Interviewer: How does a nanobody grip a surface that mixes acidic side chains, greasy patches and exposed backbone? That is the problem on HypA, a hydrogenase maturation nickel metallochaperone from the Patescibacteria group.

Target: MHDLHLADKIIKQILEFGRQNNLQKIKSAYIKIGDIFEHGETISPENLQFNLIILSKATLAEGAKYEVEKMDNLGEYEIVEIEG

Starting nanobody: EVQLQASGGGFVQPGGSLRLSCAASGSTFSYYKRGWFRQAPGKEREFVSAIRVRFDEKSYYADSVKGRFTISRDNSKNTVYLQMNSLRAEDTATYYCAPTIRFRGGYRSIYWGQGTQVTVSS

Computed backbone of the complex, before any changes:
Amino acid sequence: MHDLHLADKIIKQILEFGRQNNLQKIKSAYIKIGDIFEHGETISPENLQFNLIILSKATLAEGAKYEVEKMDNLGEYEIVEIEG
Amino acid sequence: EVQLQASGGGFVQPGGSLRLSCAASGSTFSYYKRGWFRQAPGKEREFVSAIRVRFDEKSYYADSVKGRFTISRDNSKNTVYLQMNSLRAEDTATYYCAPTIRFRGGYRSIYWGQGTQVTVSS
Repeated sequence: MHDLHLADKIIKQILEFGRQNNLQKIKSAYIKIGDIFEHGETISPENLQFNLIILSKATLAEGAKYEVEKMDNLGEYEIVEIEG
Repeated sequence: EVQLQASGGGFVQPGGSLRLSCAASGSTFSYYKRGWFRQAPGKEREFVSAIRVRFDEKSYYADSVKGRFTISRDNSKNTVYLQMNSLRAEDTATYYCAPTIRFRGGYRSIYWGQGTQVTVSS
């Protein structure tokens, strides 16, 4: 199964931030991710980054650089910083 | 959707103290920092302080309030507090609690709730 559910939630939040702050383009986002499980496996930073790039196409976040940092604790995630 | 309720404002003399509260209610999904911003009449809203509500605790302060204000959280009550000590007339403002994210070397919010008035006067 593709782990797009988390990436879909995150991209919608990034795009909403862009809209609420009247940004024309999202240049980058920095995200921290804890232990989030799908099908018995944690979501890897690399897979999340890849899925965010795919979901960004044809949006104001197209071409954005994503930095994803793994945290060793029980937590969902935090959107730490956005640039645009 | 998270709803943030700011409270605890009031009238205080210079040098006094107040403690503001920021309680979360409704949908409790929180994936941003929680922060305080303030706005004096005729001035732009400015960042005061923020705290991480997930993961390890980390706090951030505007230079103008460092050493005088302390932000803290109580996750069991889903509440963030701002302890304001050594208050000055220039701290007079409406204080807003909001979801907070780092942006262009500063801090911004997705949305704003109701504020609480802090008035520091002799």

Designer: It has to match charge, shape and hydrogen bonding together. Every structure and outcome here is computed, not measured. Numbering runs sequentially along each chain, without an antibody scheme.

Interviewer: What does I to Y at position 101, in the binder's CDR3 loop, do?

Designer: It is predicted to weaken binding greatly. The isoleucine nestles against target F17, on a helix, and the strand from I79 to I82. The candidate has no reliable placement, perhaps because tyrosine is too bulky there.

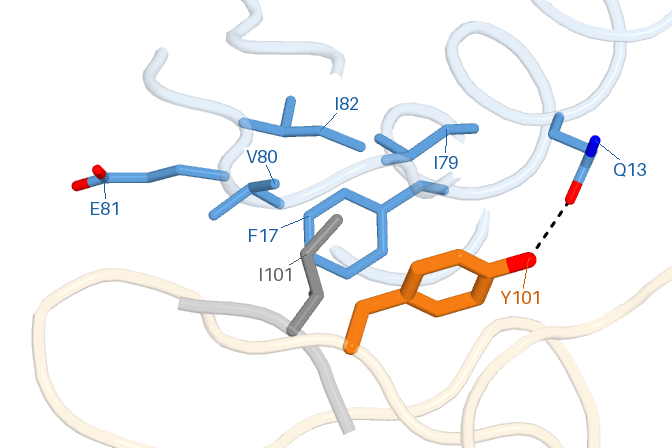
I to Y at position 101, old side chain gray and new orange, with target residues including F17 and I82 blue. Here and below, any dashes link polar atoms that lie close in one sampled model; the description keeps to bonds found in a majority of the models.

Interviewer: And K to R at position 33, R to Q at 102, and F to L at 103?

Designer: That scores far below the parent sequence. Binder K33 and R102 form salt bridges with target E78 and E81 respectively, while binder F103 rests on target F17, L23 and E83. No dependable complex emerges, and the blame cannot be divided.

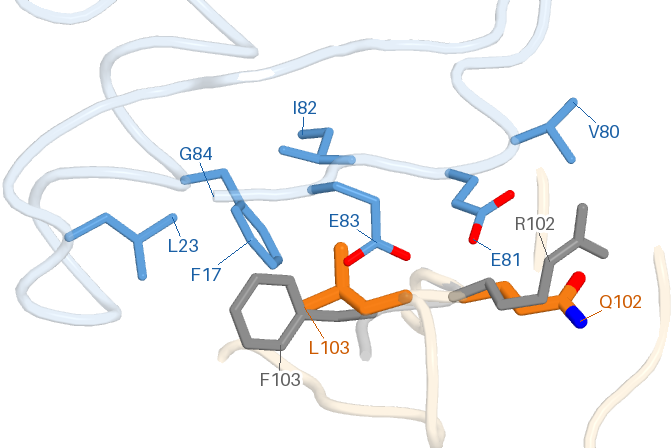
R to Q at position 102 and F to L at 103, overlaid on the earlier pose near target F17, L23 and E81.

Interviewer: What about R to M at position 108?

Designer: It is expected to hurt badly. The arginine lies against target F17, and with methionine the pose becomes uncertain. Methionine usually suits aromatic neighbors, so the contacts don't explain this.

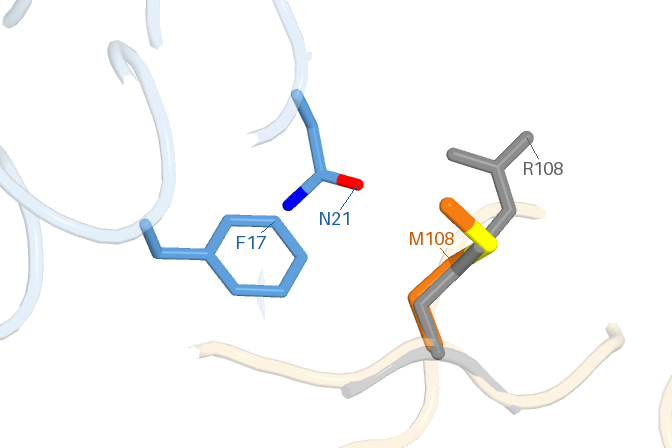
R to M at position 108, beside target F17 and N21.

Interviewer: Take S to G at position 30, D to E at 56, and R to A at 108.

Designer: Together they are predicted to strengthen binding, and this becomes the parent sequence. In CDR1, G30 takes over Y31's backbone hydrogen bond to target I79, and binder Y32 gains hydrogen bonds to target E76 and Y77. Binder A108 still touches target F17, while position 56 still has no steady partner. Glycine's flexibility may let the loop resettle, but no change is isolated.

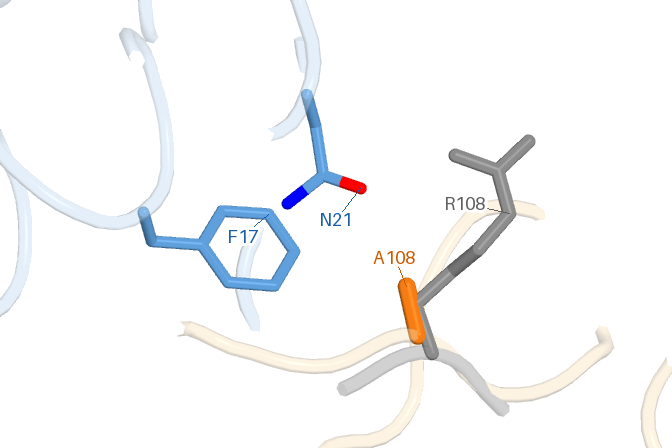
R to A at position 108, beside target F17 and N21.

Interviewer: How about Y to H at position 31, R to S at 104, and G to T at 105?

Designer: The candidate scores far lower. In the parent sequence, Y31 touches target Q13, R104 hydrogen-bonds to target E83 and G84, and G105 grazes target E83. Without a trustworthy new pose, the culprit is unclear.

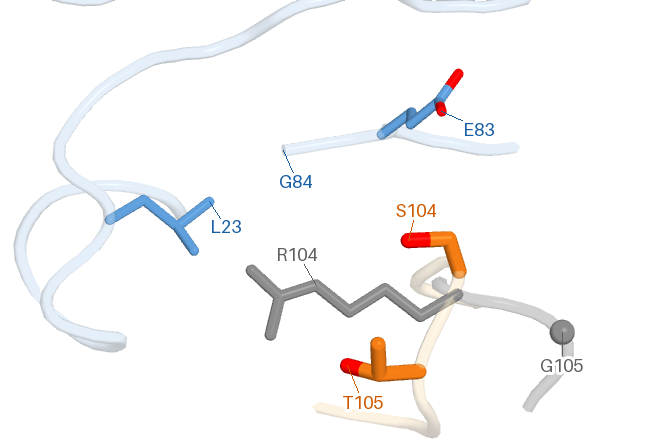
R to S at position 104 and G to T at 105, near target E83 and G84.

Interviewer: And I to D at position 101?

Designer: Predicted binding weakens sharply, with no settled pose. Aspartate would put a negative charge where isoleucine meets target F17, E81 and I82, probably unwelcome among greasy and acidic neighbors.

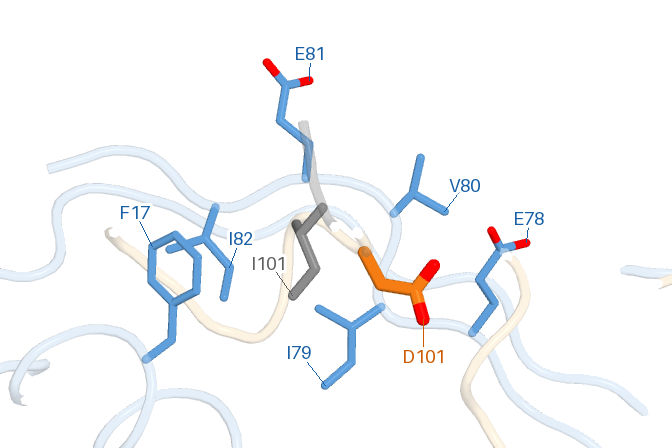
I to D at position 101, overlaid on the earlier pose near target F17, E81 and I82.

Interviewer: What of G to S at position 30, R to S at 102, and F to L at 103?

Designer: These are expected to hurt severely. They put at risk the binder's backbone pairing with target I79, V80 and I82, its salt bridge to target E81, and its aromatic packing against target F17 and L23. The pose is too uncertain to say which gives way.

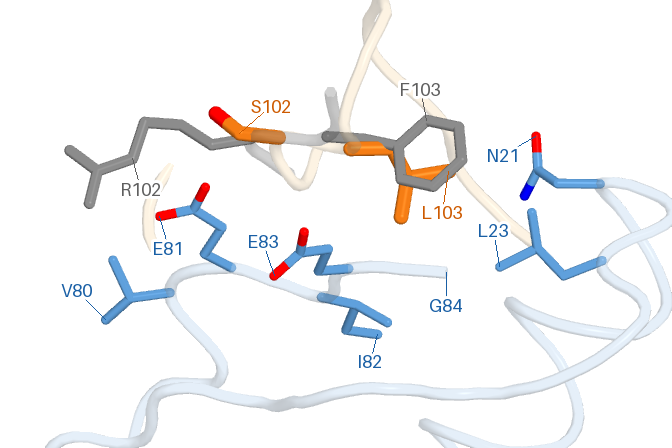
R to S at position 102 and F to L at 103, near target L23 and E81.

Interviewer: Consider I to L at position 110.

Designer: It scores about level, so the parent sequence stays. Isoleucine touches target Q13, E16 and F17, whereas leucine keeps only F17. Binder R102 loses its backbone bond to target V80, but binder I101 gains contact with target I79, possibly compensating.

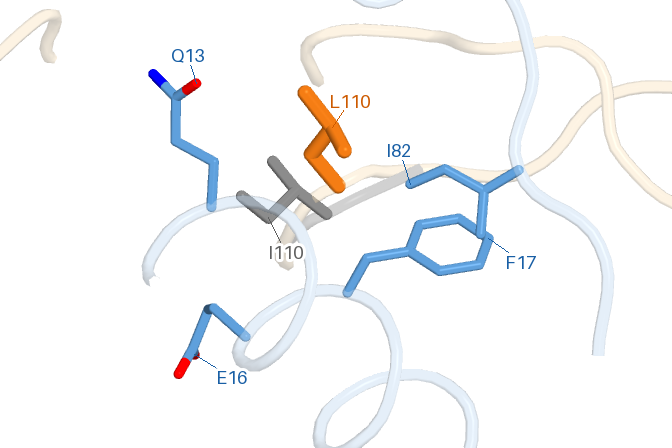
I to L at position 110, near target Q13, E16 and F17.

Interviewer: And S to P at position 109?

Designer: That is expected to help, and it is carried forward. Serine's backbone bond to target N21 disappears, and proline has no steady contact here. It may instead stiffen CDR3 in a useful shape. The bond to target I79 returns from binder G30 to Y31, so gains accompany either arrangement.

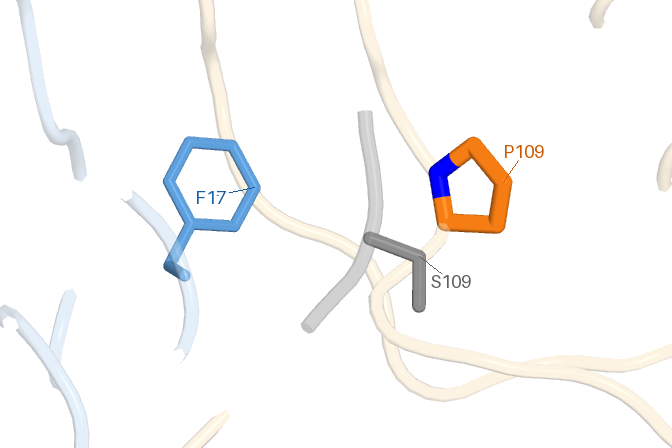
S to P at position 109, with target F17.

Interviewer: In CDR2, what does F to L at position 55 do?

Designer: Predicted binding is essentially unchanged, and the change is not kept. Phenylalanine contacts target K32, M71, N73, E76 and Y77, while leucine reaches just E76 and E78. The pose shifts and binder F29 meets target L6, K9 and Y77, which may offset the loss.

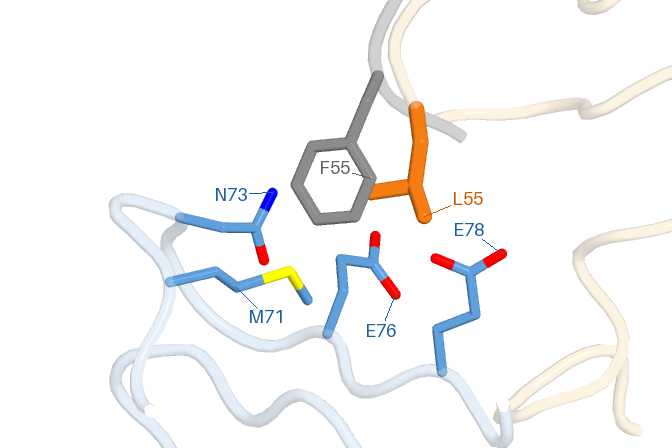
F to L at position 55 near target E76 and E78, with the old binder overlaid on the new pose.

Interviewer: Now Y to F at position 31, R to S at 54, and G to A at 105?

Designer: This scores below the parent sequence. Binder residue 31 trades target Y77 for Q13 and side-on contact with I79, ceding its backbone bond to binder G30. Serine loses the arginine's contact with target E76, and alanine, like glycine, only brushes target E83. Removing a positive charge near acidic residues may contribute.

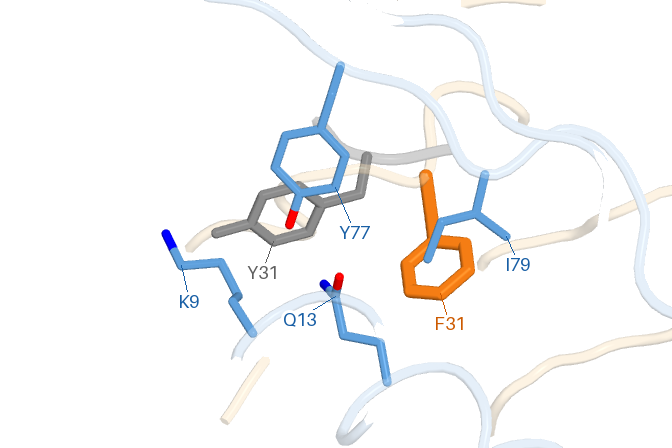
Y to F at position 31, near target Q13, Y77 and I79.

Interviewer: What about Y to M at position 31, K to R at 33, and I to F at 101?

Designer: They are predicted to weaken binding. Methionine touches target Q13 but gives up Y77 and the backbone bond to I79. Arginine preserves the salt bridge to target E78. Phenylalanine keeps target F17, I79 and I82 but loses V80 and E81. Either set of losses could matter.

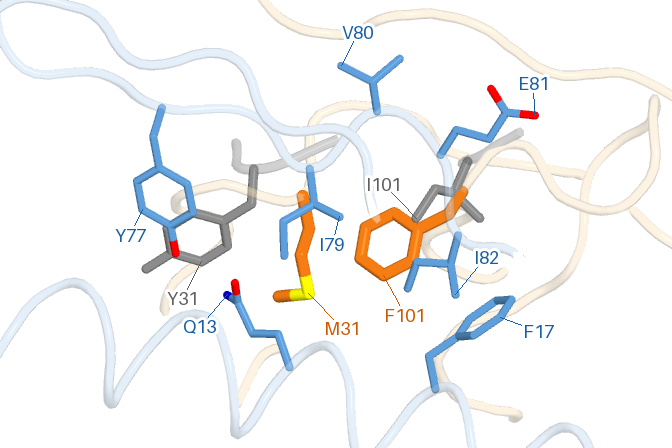
Y to M at position 31 and I to F at 101, near target Q13, F17 and I79.

Interviewer: And I to P at position 101?

Designer: It scores far below the parent sequence, without a credible pose. Proline probably cannot fill isoleucine's space between target F17 and the strand, and it may distort the neighboring backbone pairing.

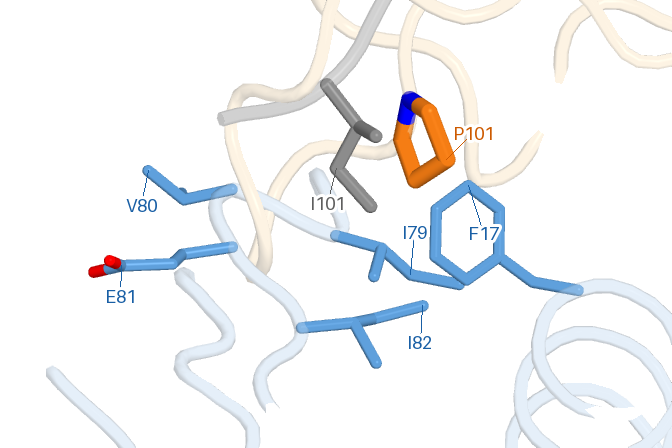
I to P at position 101, overlaid on the earlier pose near target F17 and V80.

Interviewer: How does F to S at position 29 fare?

Designer: It is predicted to strengthen binding and joins the parent sequence. Phenylalanine has no steady partner, whereas serine touches target Y77 and bonds through its backbone to target Q13. Binder Y31 now hydrogen-bonds to target Q13, binder Y32 to target E76, and binder G30 takes back the bond to target I79. A smaller residue plausibly lets CDR1 sit closer.

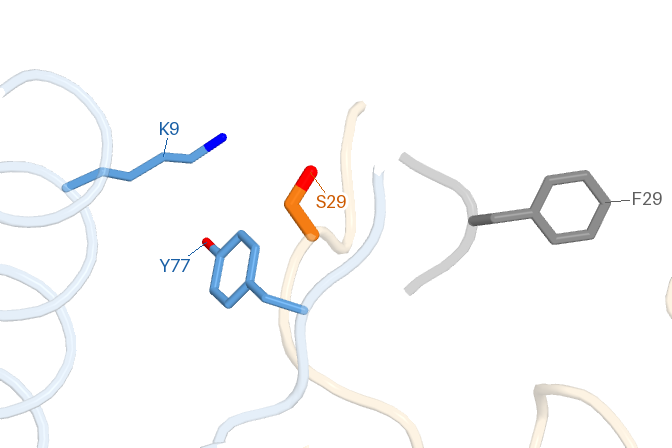
F to S at position 29 near target K9 and Y77, with the old binder overlaid on the new pose.

Interviewer: On this background, what does I to Y at position 101 do?

Designer: Again it is expected to hurt greatly. Tyrosine retains target F17 and I82 and exchanges E81 for I79. Despite some new contacts elsewhere, binder S29 leaves target Y77, binder G30 loses its backbone bond, and binder I110 leaves target F17. The larger ring may wedge these apart.

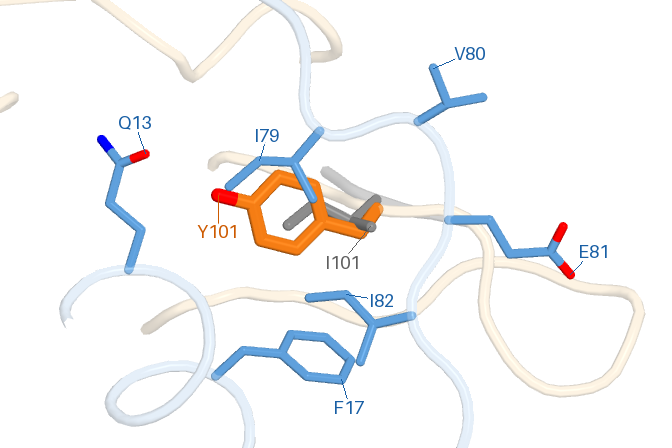
I to Y at position 101, near target F17, I79 and I82.

Interviewer: And Y to K at position 31, R to N at 102, and I to L at 110?

Designer: The candidate scores below the parent sequence. The pose shifts, with lysine leaving target Q13 for Y77 and I79, while binder S29 and G30 lose their hold. Asparagine pairs with the backbone of target V80 and I82, and leucine keeps target F17 but drops E16. The CDR1 rearrangement may be the cost, though the changes cannot be separated.

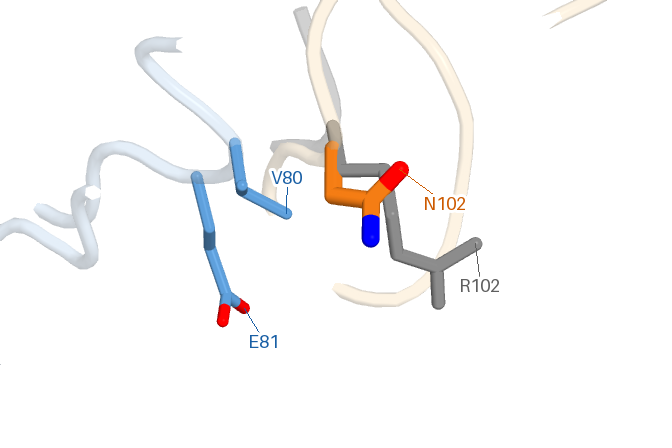
R to N at position 102, beside target V80 and E81.

Interviewer: Which design comes out best?

Designer: The one with F to S at position 29, S to G at 30, D to E at 56, R to A at 108, and S to P at 109. It scores far above the start, with a confidently predicted interface.

Its sequence: EVQLQASGGGFVQPGGSLRLSCAASGSTSGYYKRGWFRQAPGKEREFVSAIRVRFEEKSYYADSVKGRFTISRDNSKNTVYLQMNSLRAEDTATYYCAPTIRFRGGYAPIYWGQGTQVTVSS

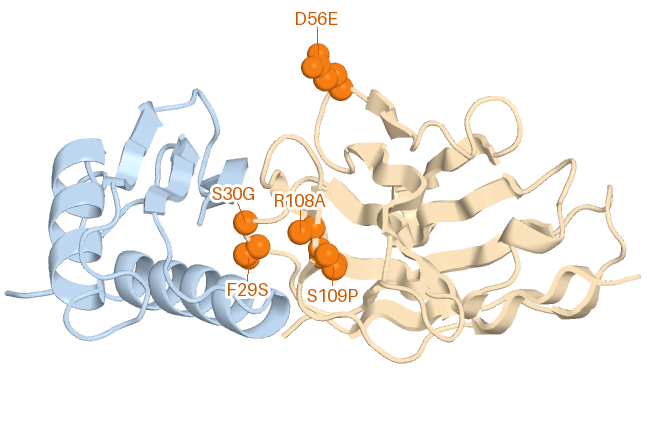
The final complex, target pale blue and binder pale orange, with side chains that differ from the start as orange spheres.

Interviewer: So what does this target want?

Designer: The predictions favor backbone pairing with its strand, binder G30 to target I79 and binder R102 to target I82. Around target F17 they favor hydrophobic side chains, supplied by binder I101, F103, A108 and I110. Binder R52 and R54 answer the acidic target E78 and E76, and binder R104 holds the target's end, although none is tested alone. Serine at position 29 and proline at 109 are favored, probably for loop shape, and leucine is tolerated at 55 and 110. The predictions disfavor methionine at 108 and, most consistently, replacing the compact, branched I101 with tyrosine, aspartate or proline.